Researcher: The surface this nanobody covers, on a Mov34/MPN/PAD-1 family protein from Kordiimonas, is a helix with neighbouring loops and strands.

The target sequence is: MARVTIASGLIERLEEHARLWLPKEGCGLLLGNLRGPVTEVVDIAFSGNVTAQDPRKTFEIDPSLIIRLQKEARAGGLQIVGVWHSHPSGVAEPSETDKARSEVAGWVWIITGIQADICTTNAFLVSENDPHSFLPLSDI

The starting binder is: EVKLVESGGGLVQPGGSLRLSCAASGSILRIYLMGWYRQTPGKQRDLVADIEIDGITDYGDSVKGRFTISRDNTKNTVYLQMNSLKPEDTAVYYCYGLASFLREYWGQGTQVTVSS

Computed backbone of the complex, before any changes:
């Protein structure tokens, strides 16, 4: 059974960053380790939201950050194991746009819904068999 | 579906030159990083060179000064000019591309053999 662990304090950092970005979506790349069936999420690299579309409803990770982190991972650093973003709608679930854009099987998605100062953060694992299918993770 | 198609490999004498090219076909999308890796049997793929969409380049230590990477963004094509070739450059050369959400693409490989 695939499992995900999330470093202590990371969820609080994500929620704080989501507030800073309101009314826009915040975003970033999750960093960690793959240990057999376990994905360890240990850090976040926050990105500016560089979307050309409405940033209140969509996000785009800065390509320069993607390139840098991938090169660091290949040089022995932490791996990119997933993505985080916020929904100013308050809904901590993958949108239809999120599902359509997901292309990396086995990634962890962490989504923070934020509205009226209430944060809800959920995690999902992208199916190995369908990169557009998101499996909810309990107890994060 | 994006496919990377390499060409330009072959057999060359030490001190010679080859030019590899790799075109992304199947759709028009932004490929933020394109480049080349090489592999000899039983070893891991090693970075040869890569180039970002804005022209920033990176080279493996063993090829600096001898190889030059370039790209044509209108054709989604990357080129590797290989000069002063040595027997240790003999390998299968794989084209690599990185698109959004870390979608990685690999070519099928082209053999480069430096005869000695």
């Amino acid at each position: 059974m695939a499992r995900v662990t999330i470093a202590s304090g990371l969820i609080e950092r994500l929620e704080e960053h989501a507030r800073l970005w309101l009314p826009k979506e915040g975003c970033g790349l999750l960093l960690g380790n793959l240990r057999g069936p376990v994905t360890e999420v240990v850090d976040i690299a926050f990105s500016g939201n560089v979307t050309a579309q409405d940033p209140r409803k969509t996000f785009e990770i800065d390509p320069s950050l993607i390139i840098r982190l991938q090169k660091e991972a290949r040089a022995g650093g932490l791996q990119i194991v997933g993505v985080w973003h916020s929904h100013p709608s308050g809904v901590a679930e993958p949108s239809e746009t999120d599902k359509a854009r997901s292309e990396v099987a086995g990634w962890v998605w962490i989504i923070t819904g934020i509205q009226a100062d209430i944060c809800t953060t959920n995690a999902f694992l992208v199916s190995e068999n369908d990169p557009h299918s998101f499996l909810p993770l309990s107890d994060i | 579906e994006v496919k990377l198609v390499e060409s330009g490999g072959g057999l060359v004498q030490p001190g010679g030159s080859l030019r590899l090219s790799c075109a992304a076909s199947g759709s028009i999308l932004r490929i933020y990083l394109m480049g080349w890796y090489r592999q000899t049997p039983g070893k891991q793929r090693d970075l040869v060179a890569d180039i970002e969409i804005d022209g920033i380049t990176d080279y493996g230590d063993s090829v600096k000064g001898r190889f030059t990477i370039s790209r044509d963004n209108t054709k989604n094509t990357v080129y590797l000019q290989m000069n002063s070739l040595k027997p240790e450059d003999t390998a299968v050369y794989y084209c690599y591309g990185l698109a959004s959400f870390l979608r990685e693409y690999w070519g099928q490989g082209t053999q480069v053999t430096v005869s000695s």

Modeller: All structures and binding effects here are computed, not measured. Numbering is sequential along each chain, with no antibody scheme. The target's helix presents hydrophobic Ile66 and Ile67, then polar Gln70, Lys71 and Arg74. Nearby, the binder's CDR3 reaches the target's Phe59, Trp107 and Trp109.

Researcher: Would a variant with Y96E and E104S, both in CDR3, be a stronger or weaker candidate?

Modeller: Neither; it is predicted to be equivalent, so the start remains the running best. Glu96 forms a salt bridge to the target's Arg74, where Tyr96 hydrogen-bonded and packed. Ser104 gives up the glutamate's bonds to the target's Gln70 and Arg74, and binder Tyr32 loses its hydrogen bond to target Glu60. The relocated negative charge may compensate.

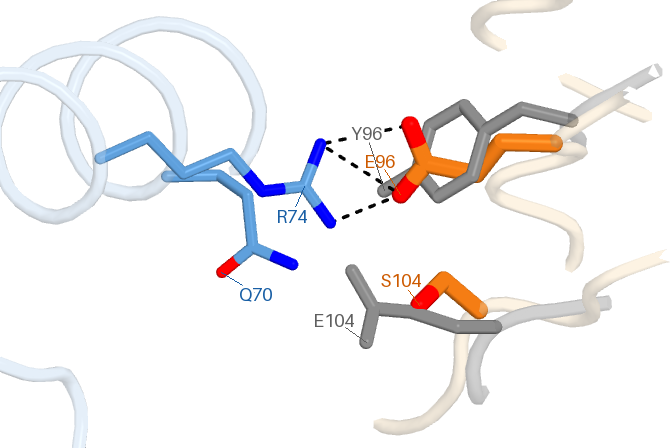
Y96E and E104S near target Gln70 and Arg74, with old side chains gray, new ones orange and target residues blue. Each close-up shows one of several predicted models, with close polar atoms joined by dashes; some don't hold up in repeat predictions, and the text doesn't count them.

Researcher: After D58P in CDR2, does the binder attach better?

Modeller: No, it is predicted to attach far less well. Asp58 formed a salt bridge with the target's Lys71, and the variant cannot be placed reliably. Proline removes the charge and may also distort the backbone.

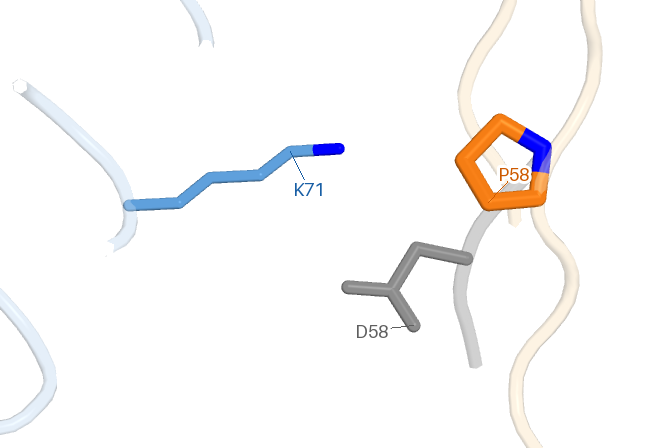
D58P near target Lys71.

Researcher: Rank S100P with F101L, in CDR3, against the running best.

Modeller: The variant is predicted to bind more strongly and becomes the running best. Leu101 keeps the phenylalanine's contacts with the target's Phe59, Arg101 and Trp109, though not Trp107. Ser100 only grazed target Glu60; Pro100 has no lasting contact but may stiffen the loop. Binder Arg30 gains a salt bridge to Glu60, and Tyr32 reaches target Ile66. Neither mutation can take sole credit.

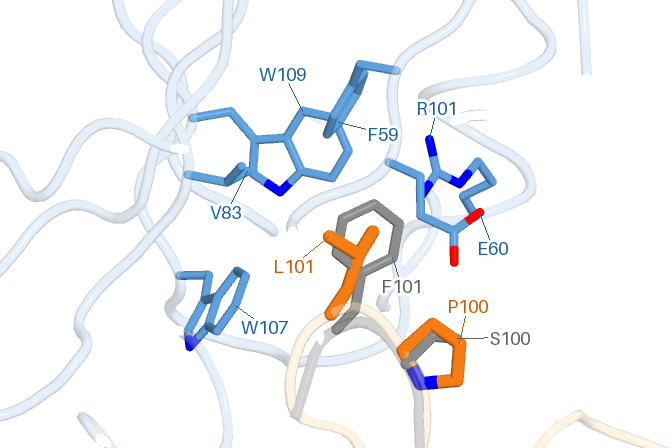
S100P and F101L near target Phe59, Glu60, Arg101, Trp107 and Trp109.

Researcher: What is your best estimate for L102A, also in CDR3?

Modeller: It greatly strengthens binding, by this estimate, and is carried forward. Leu102 touched the target's Ile66, Gln70, Ile80 and Trp107; alanine keeps only Trp107. However, binder Leu98 now rests against target Ile66 and Ile67, and framework Tyr37 against target Arg74. The smaller side chain probably lets its neighbours settle onto the helix.

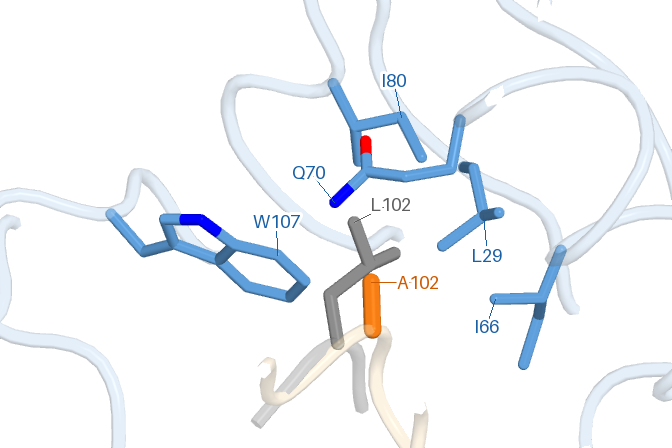
L102A near target Ile66, Gln70, Ile80 and Trp107.

Researcher: Would Y105F in CDR3 be a step backward?

Modeller: No, the prediction is more like standing still, and it is not kept. Neither ring holds a lasting target contact here, so the hydroxyl seems dispensable. Binder Tyr96 loses its hydrogen bond to target Arg74 without evident cost.

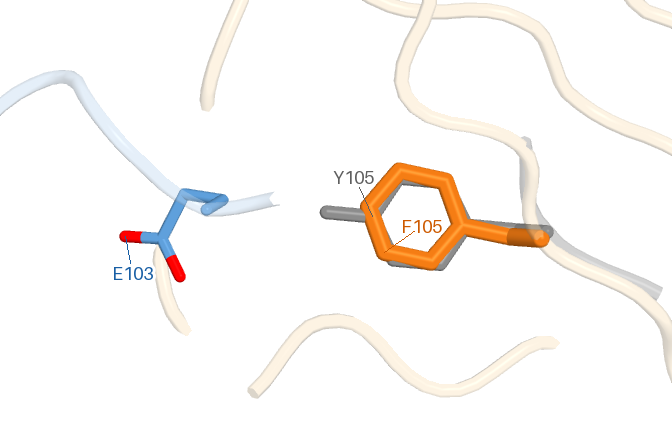
Y105F near target Glu103.

Researcher: Would R30V in CDR1 with L101K make a stronger or weaker candidate?

Modeller: Much weaker, by the prediction. Val30 drops the salt bridge to target Glu60. Leu101 lay against the target's Phe59, Arg101, Trp109 and, in the running best, Trp107; lysine touches only Arg101 and Glu103. Binder Tyr32 and Leu33 also shift along the helix. A charge plausibly suits that aromatic patch poorly, though the mutations are not separated.

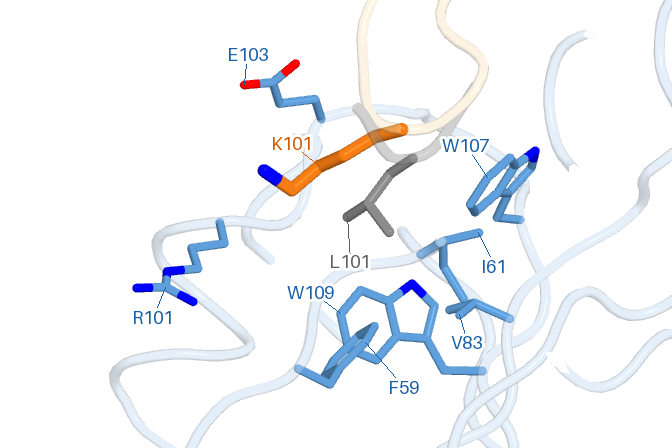
L101K near target Phe59, Arg101, Glu103, Trp107 and Trp109.

Researcher: Does the binder attach better after Y32H in CDR1 with D58Q?

Modeller: No, it is expected to attach about as before, and the running best stays. His32 still meets target Pro63 but loses the tyrosine's Glu60 hydrogen bond and Ile66 contact. Gln58 hydrogen-bonds to target Lys71 in place of the salt bridge, suggesting that a neutral partner can serve there.

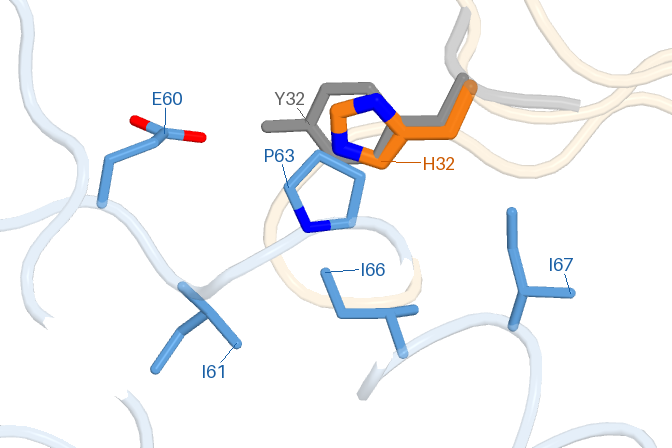
Y32H near target Glu60, Pro63 and Ile66.

Researcher: How does L33Y in CDR1 with L98I rank against the running best?

Modeller: The running best is predicted to bind far more strongly. Tyr33 keeps the leucine's contact with target Ile67 and adds Lys71, but Ile98 loses target Ile66 and Ile67, retaining only Gln70. Binder Ala102 gains target Leu29 and Ile66, while Leu101 leaves Trp107 and Tyr96 loses its Arg74 hydrogen bond. The bulkier ring or isoleucine's branching near the backbone may unseat the binder.

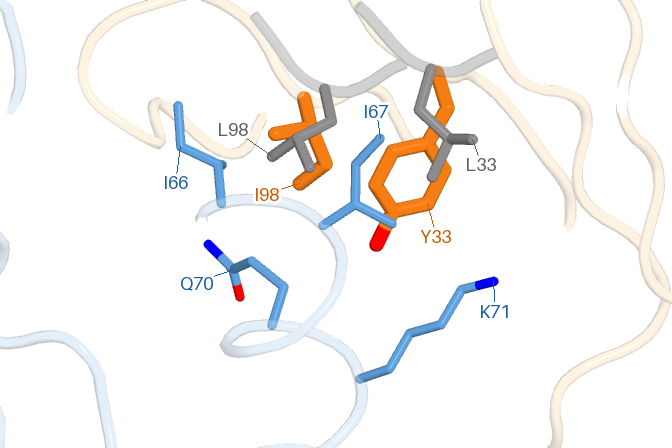
L33Y and L98I near target Ile66, Ile67, Gln70 and Lys71.

Researcher: Do L101Y and Y105L together strengthen, weaken or preserve binding?

Modeller: They weaken it greatly, by this estimate. Tyr101 still touches the target's Phe59 and Arg101, even hydrogen-bonding to the arginine, but loses both tryptophans. Leu105, like the tyrosine before it, has no lasting contact. The lost hydrophobic packing is a likely cause, although Y105L could affect the loop.

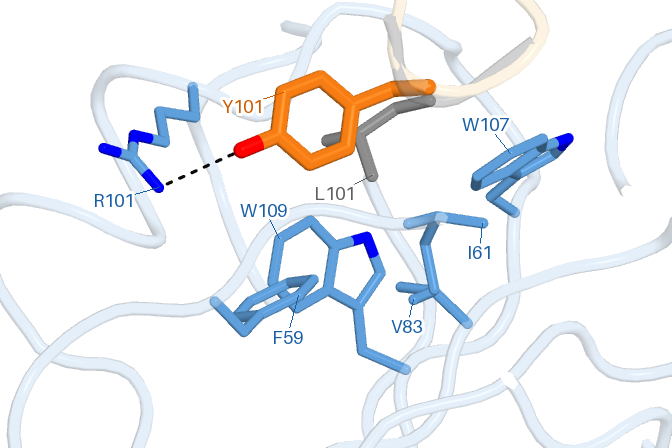
L101Y near target Phe59, Arg101, Trp107 and Trp109.

Researcher: Is Y32R with A102V a step backward?

Modeller: Yes, predicted binding worsens sharply. Tyr32 engaged the target's Glu60, Pro63 and Ile66, and Ala102 its Trp107. The variant has no dependable placement, so its contacts cannot be read. Crowding at 102 would fit the earlier leucine result, but the arginine could equally be responsible.

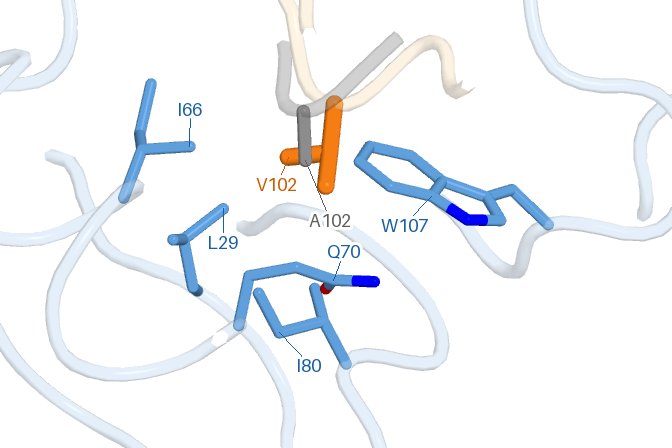
A102V near target Ile66, Gln70, Ile80 and Trp107.

Researcher: Would L101F with E104D be a stronger or weaker candidate?

Modeller: Far weaker, the prediction suggests. Phe101 touches the same target residues as leucine. Asp104 keeps the hydrogen bond to target Gln70 but loses the packing there and the Arg74 salt bridge. Aspartate may be too short, and no new acid compensates as Glu96 may have done earlier. The phenylalanine could contribute too.

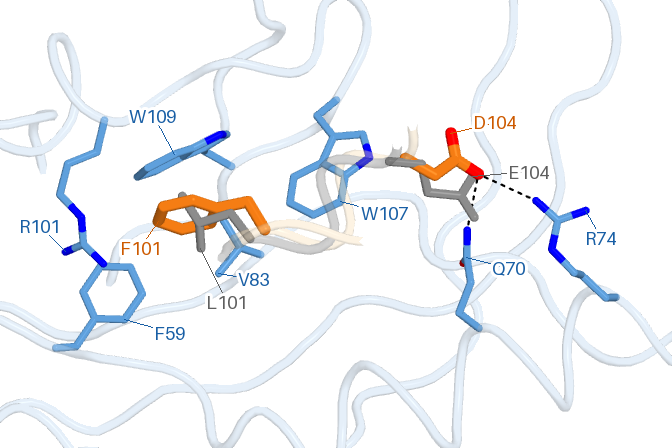
L101F and E104D near target Phe59, Gln70, Arg74, Trp107 and Trp109.

Researcher: Does I56T in CDR2 make the binder attach better?

Modeller: No, predicted binding is about as before, and the mutation is not kept. Neither side chain stays in touch with the target, which probably explains the indifference.

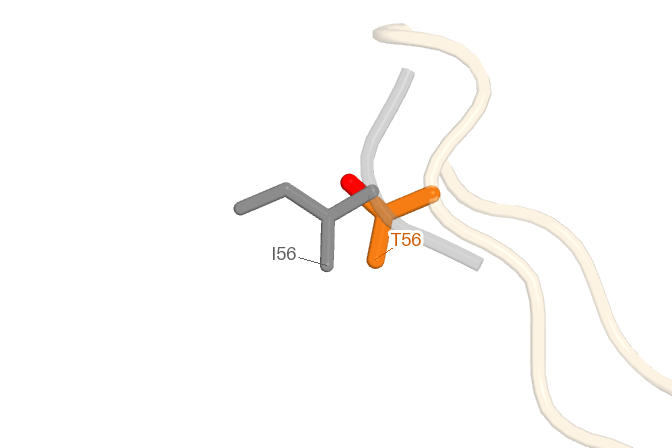
I56T, with no target residue close enough to draw.

Researcher: Rank R30I with I56T against the running best.

Modeller: The variant is predicted to be stronger, and both mutations are carried forward. Ile30 gives up the salt bridge to target Glu60, and neither it nor Thr56 makes a lasting contact. Since I56T alone was neutral, the gain points to R30I, at least alongside threonine. The contacts do not explain it.

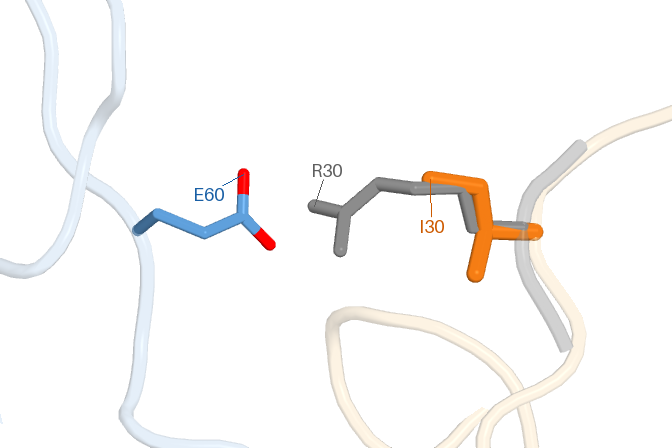
R30I near target Glu60.

Researcher: What is your estimate for Y32F with D58N?

Modeller: The pair weakens binding, by this estimate. Phe32 keeps target Pro63 but loses Glu60 and Ile66, while Asn58 only brushes target Lys71. The earlier histidine and glutamine pair lost the same contacts at 32 without penalty, so the missing bond to Lys71 may matter more, though the background also differs.

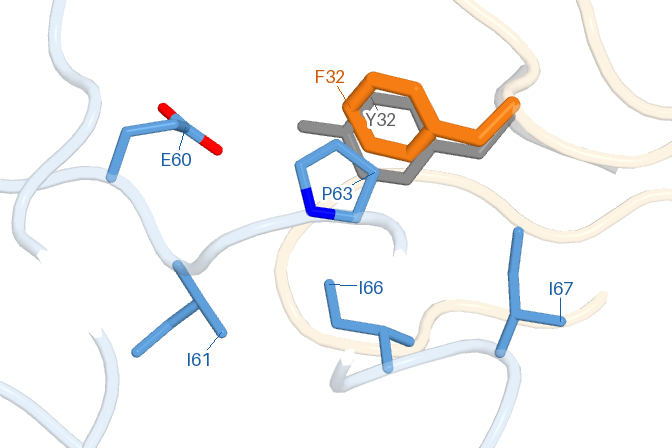
Y32F near target Glu60, Pro63 and Ile66.

Researcher: Would L29V in the binder's CDR1, with L101F, be a step backward?

Modeller: Yes, predicted binding worsens. Position 29 has no lasting target contact either way, and Phe101 keeps the leucine's partners. Binder Trp106 gains contact with target Arg74 as Tyr96 loses its packing there, and Tyr105 loses a hydrogen bond to target Glu103. The larger ring may displace CDR3, but L29V could also reshape CDR1.

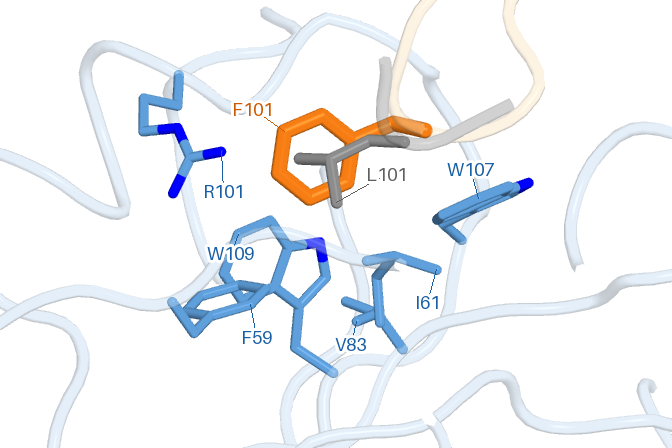
L101F near target Phe59, Arg101, Trp107 and Trp109.

Researcher: Which design is best overall?

Modeller: The one carrying R30I, I56T, S100P, F101L and L102A. It is predicted to bind far better than the start, with a confidently modelled interface.

Its sequence is: EVKLVESGGGLVQPGGSLRLSCAASGSILIIYLMGWYRQTPGKQRDLVADIEIDGTTDYGDSVKGRFTISRDNTKNTVYLQMNSLKPEDTAVYYCYGLAPLAREYWGQGTQVTVSS

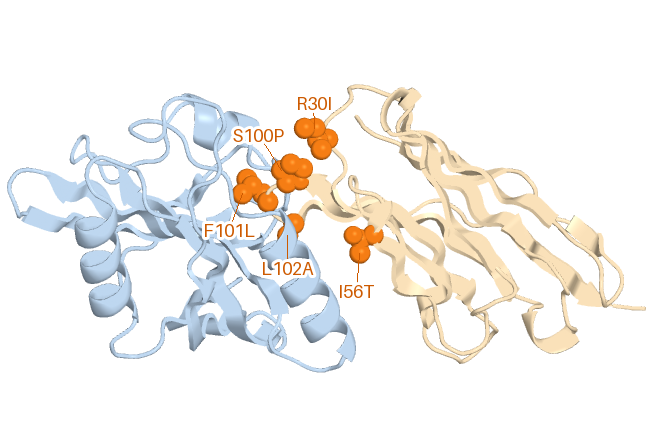
The final complex, with the target pale blue, the binder pale orange and side chains that differ from the start as orange spheres.

Researcher: What does this target want from a binder?

Modeller: The predictions favor close hydrophobic packing with polar partners alongside. Binder Leu33 and Leu98 cover the helix around target Ile67, Leu101 fits the aromatic patch, and a small alanine at 102 seems to let them seat well. Tyr32 covers target Pro63 and Ile66.

The target's Lys71 is met by binder Asp50 and Asp58, with glutamine at 58 apparently tolerated. Its Arg74 is met by Tyr37, Tyr96 and Glu104, and seems to want an acid within reach. Binder Arg103 pairs with target Glu103, whereas a salt bridge from position 30 appears unnecessary.

The predictions argue against proline at 58 and leucine at 102. Less certainly, because these came in pairs, they disfavor lysine or aromatic rings at 101, aspartate at 104, L33Y with L98I, Y32R with A102V, and Y32F with D58N.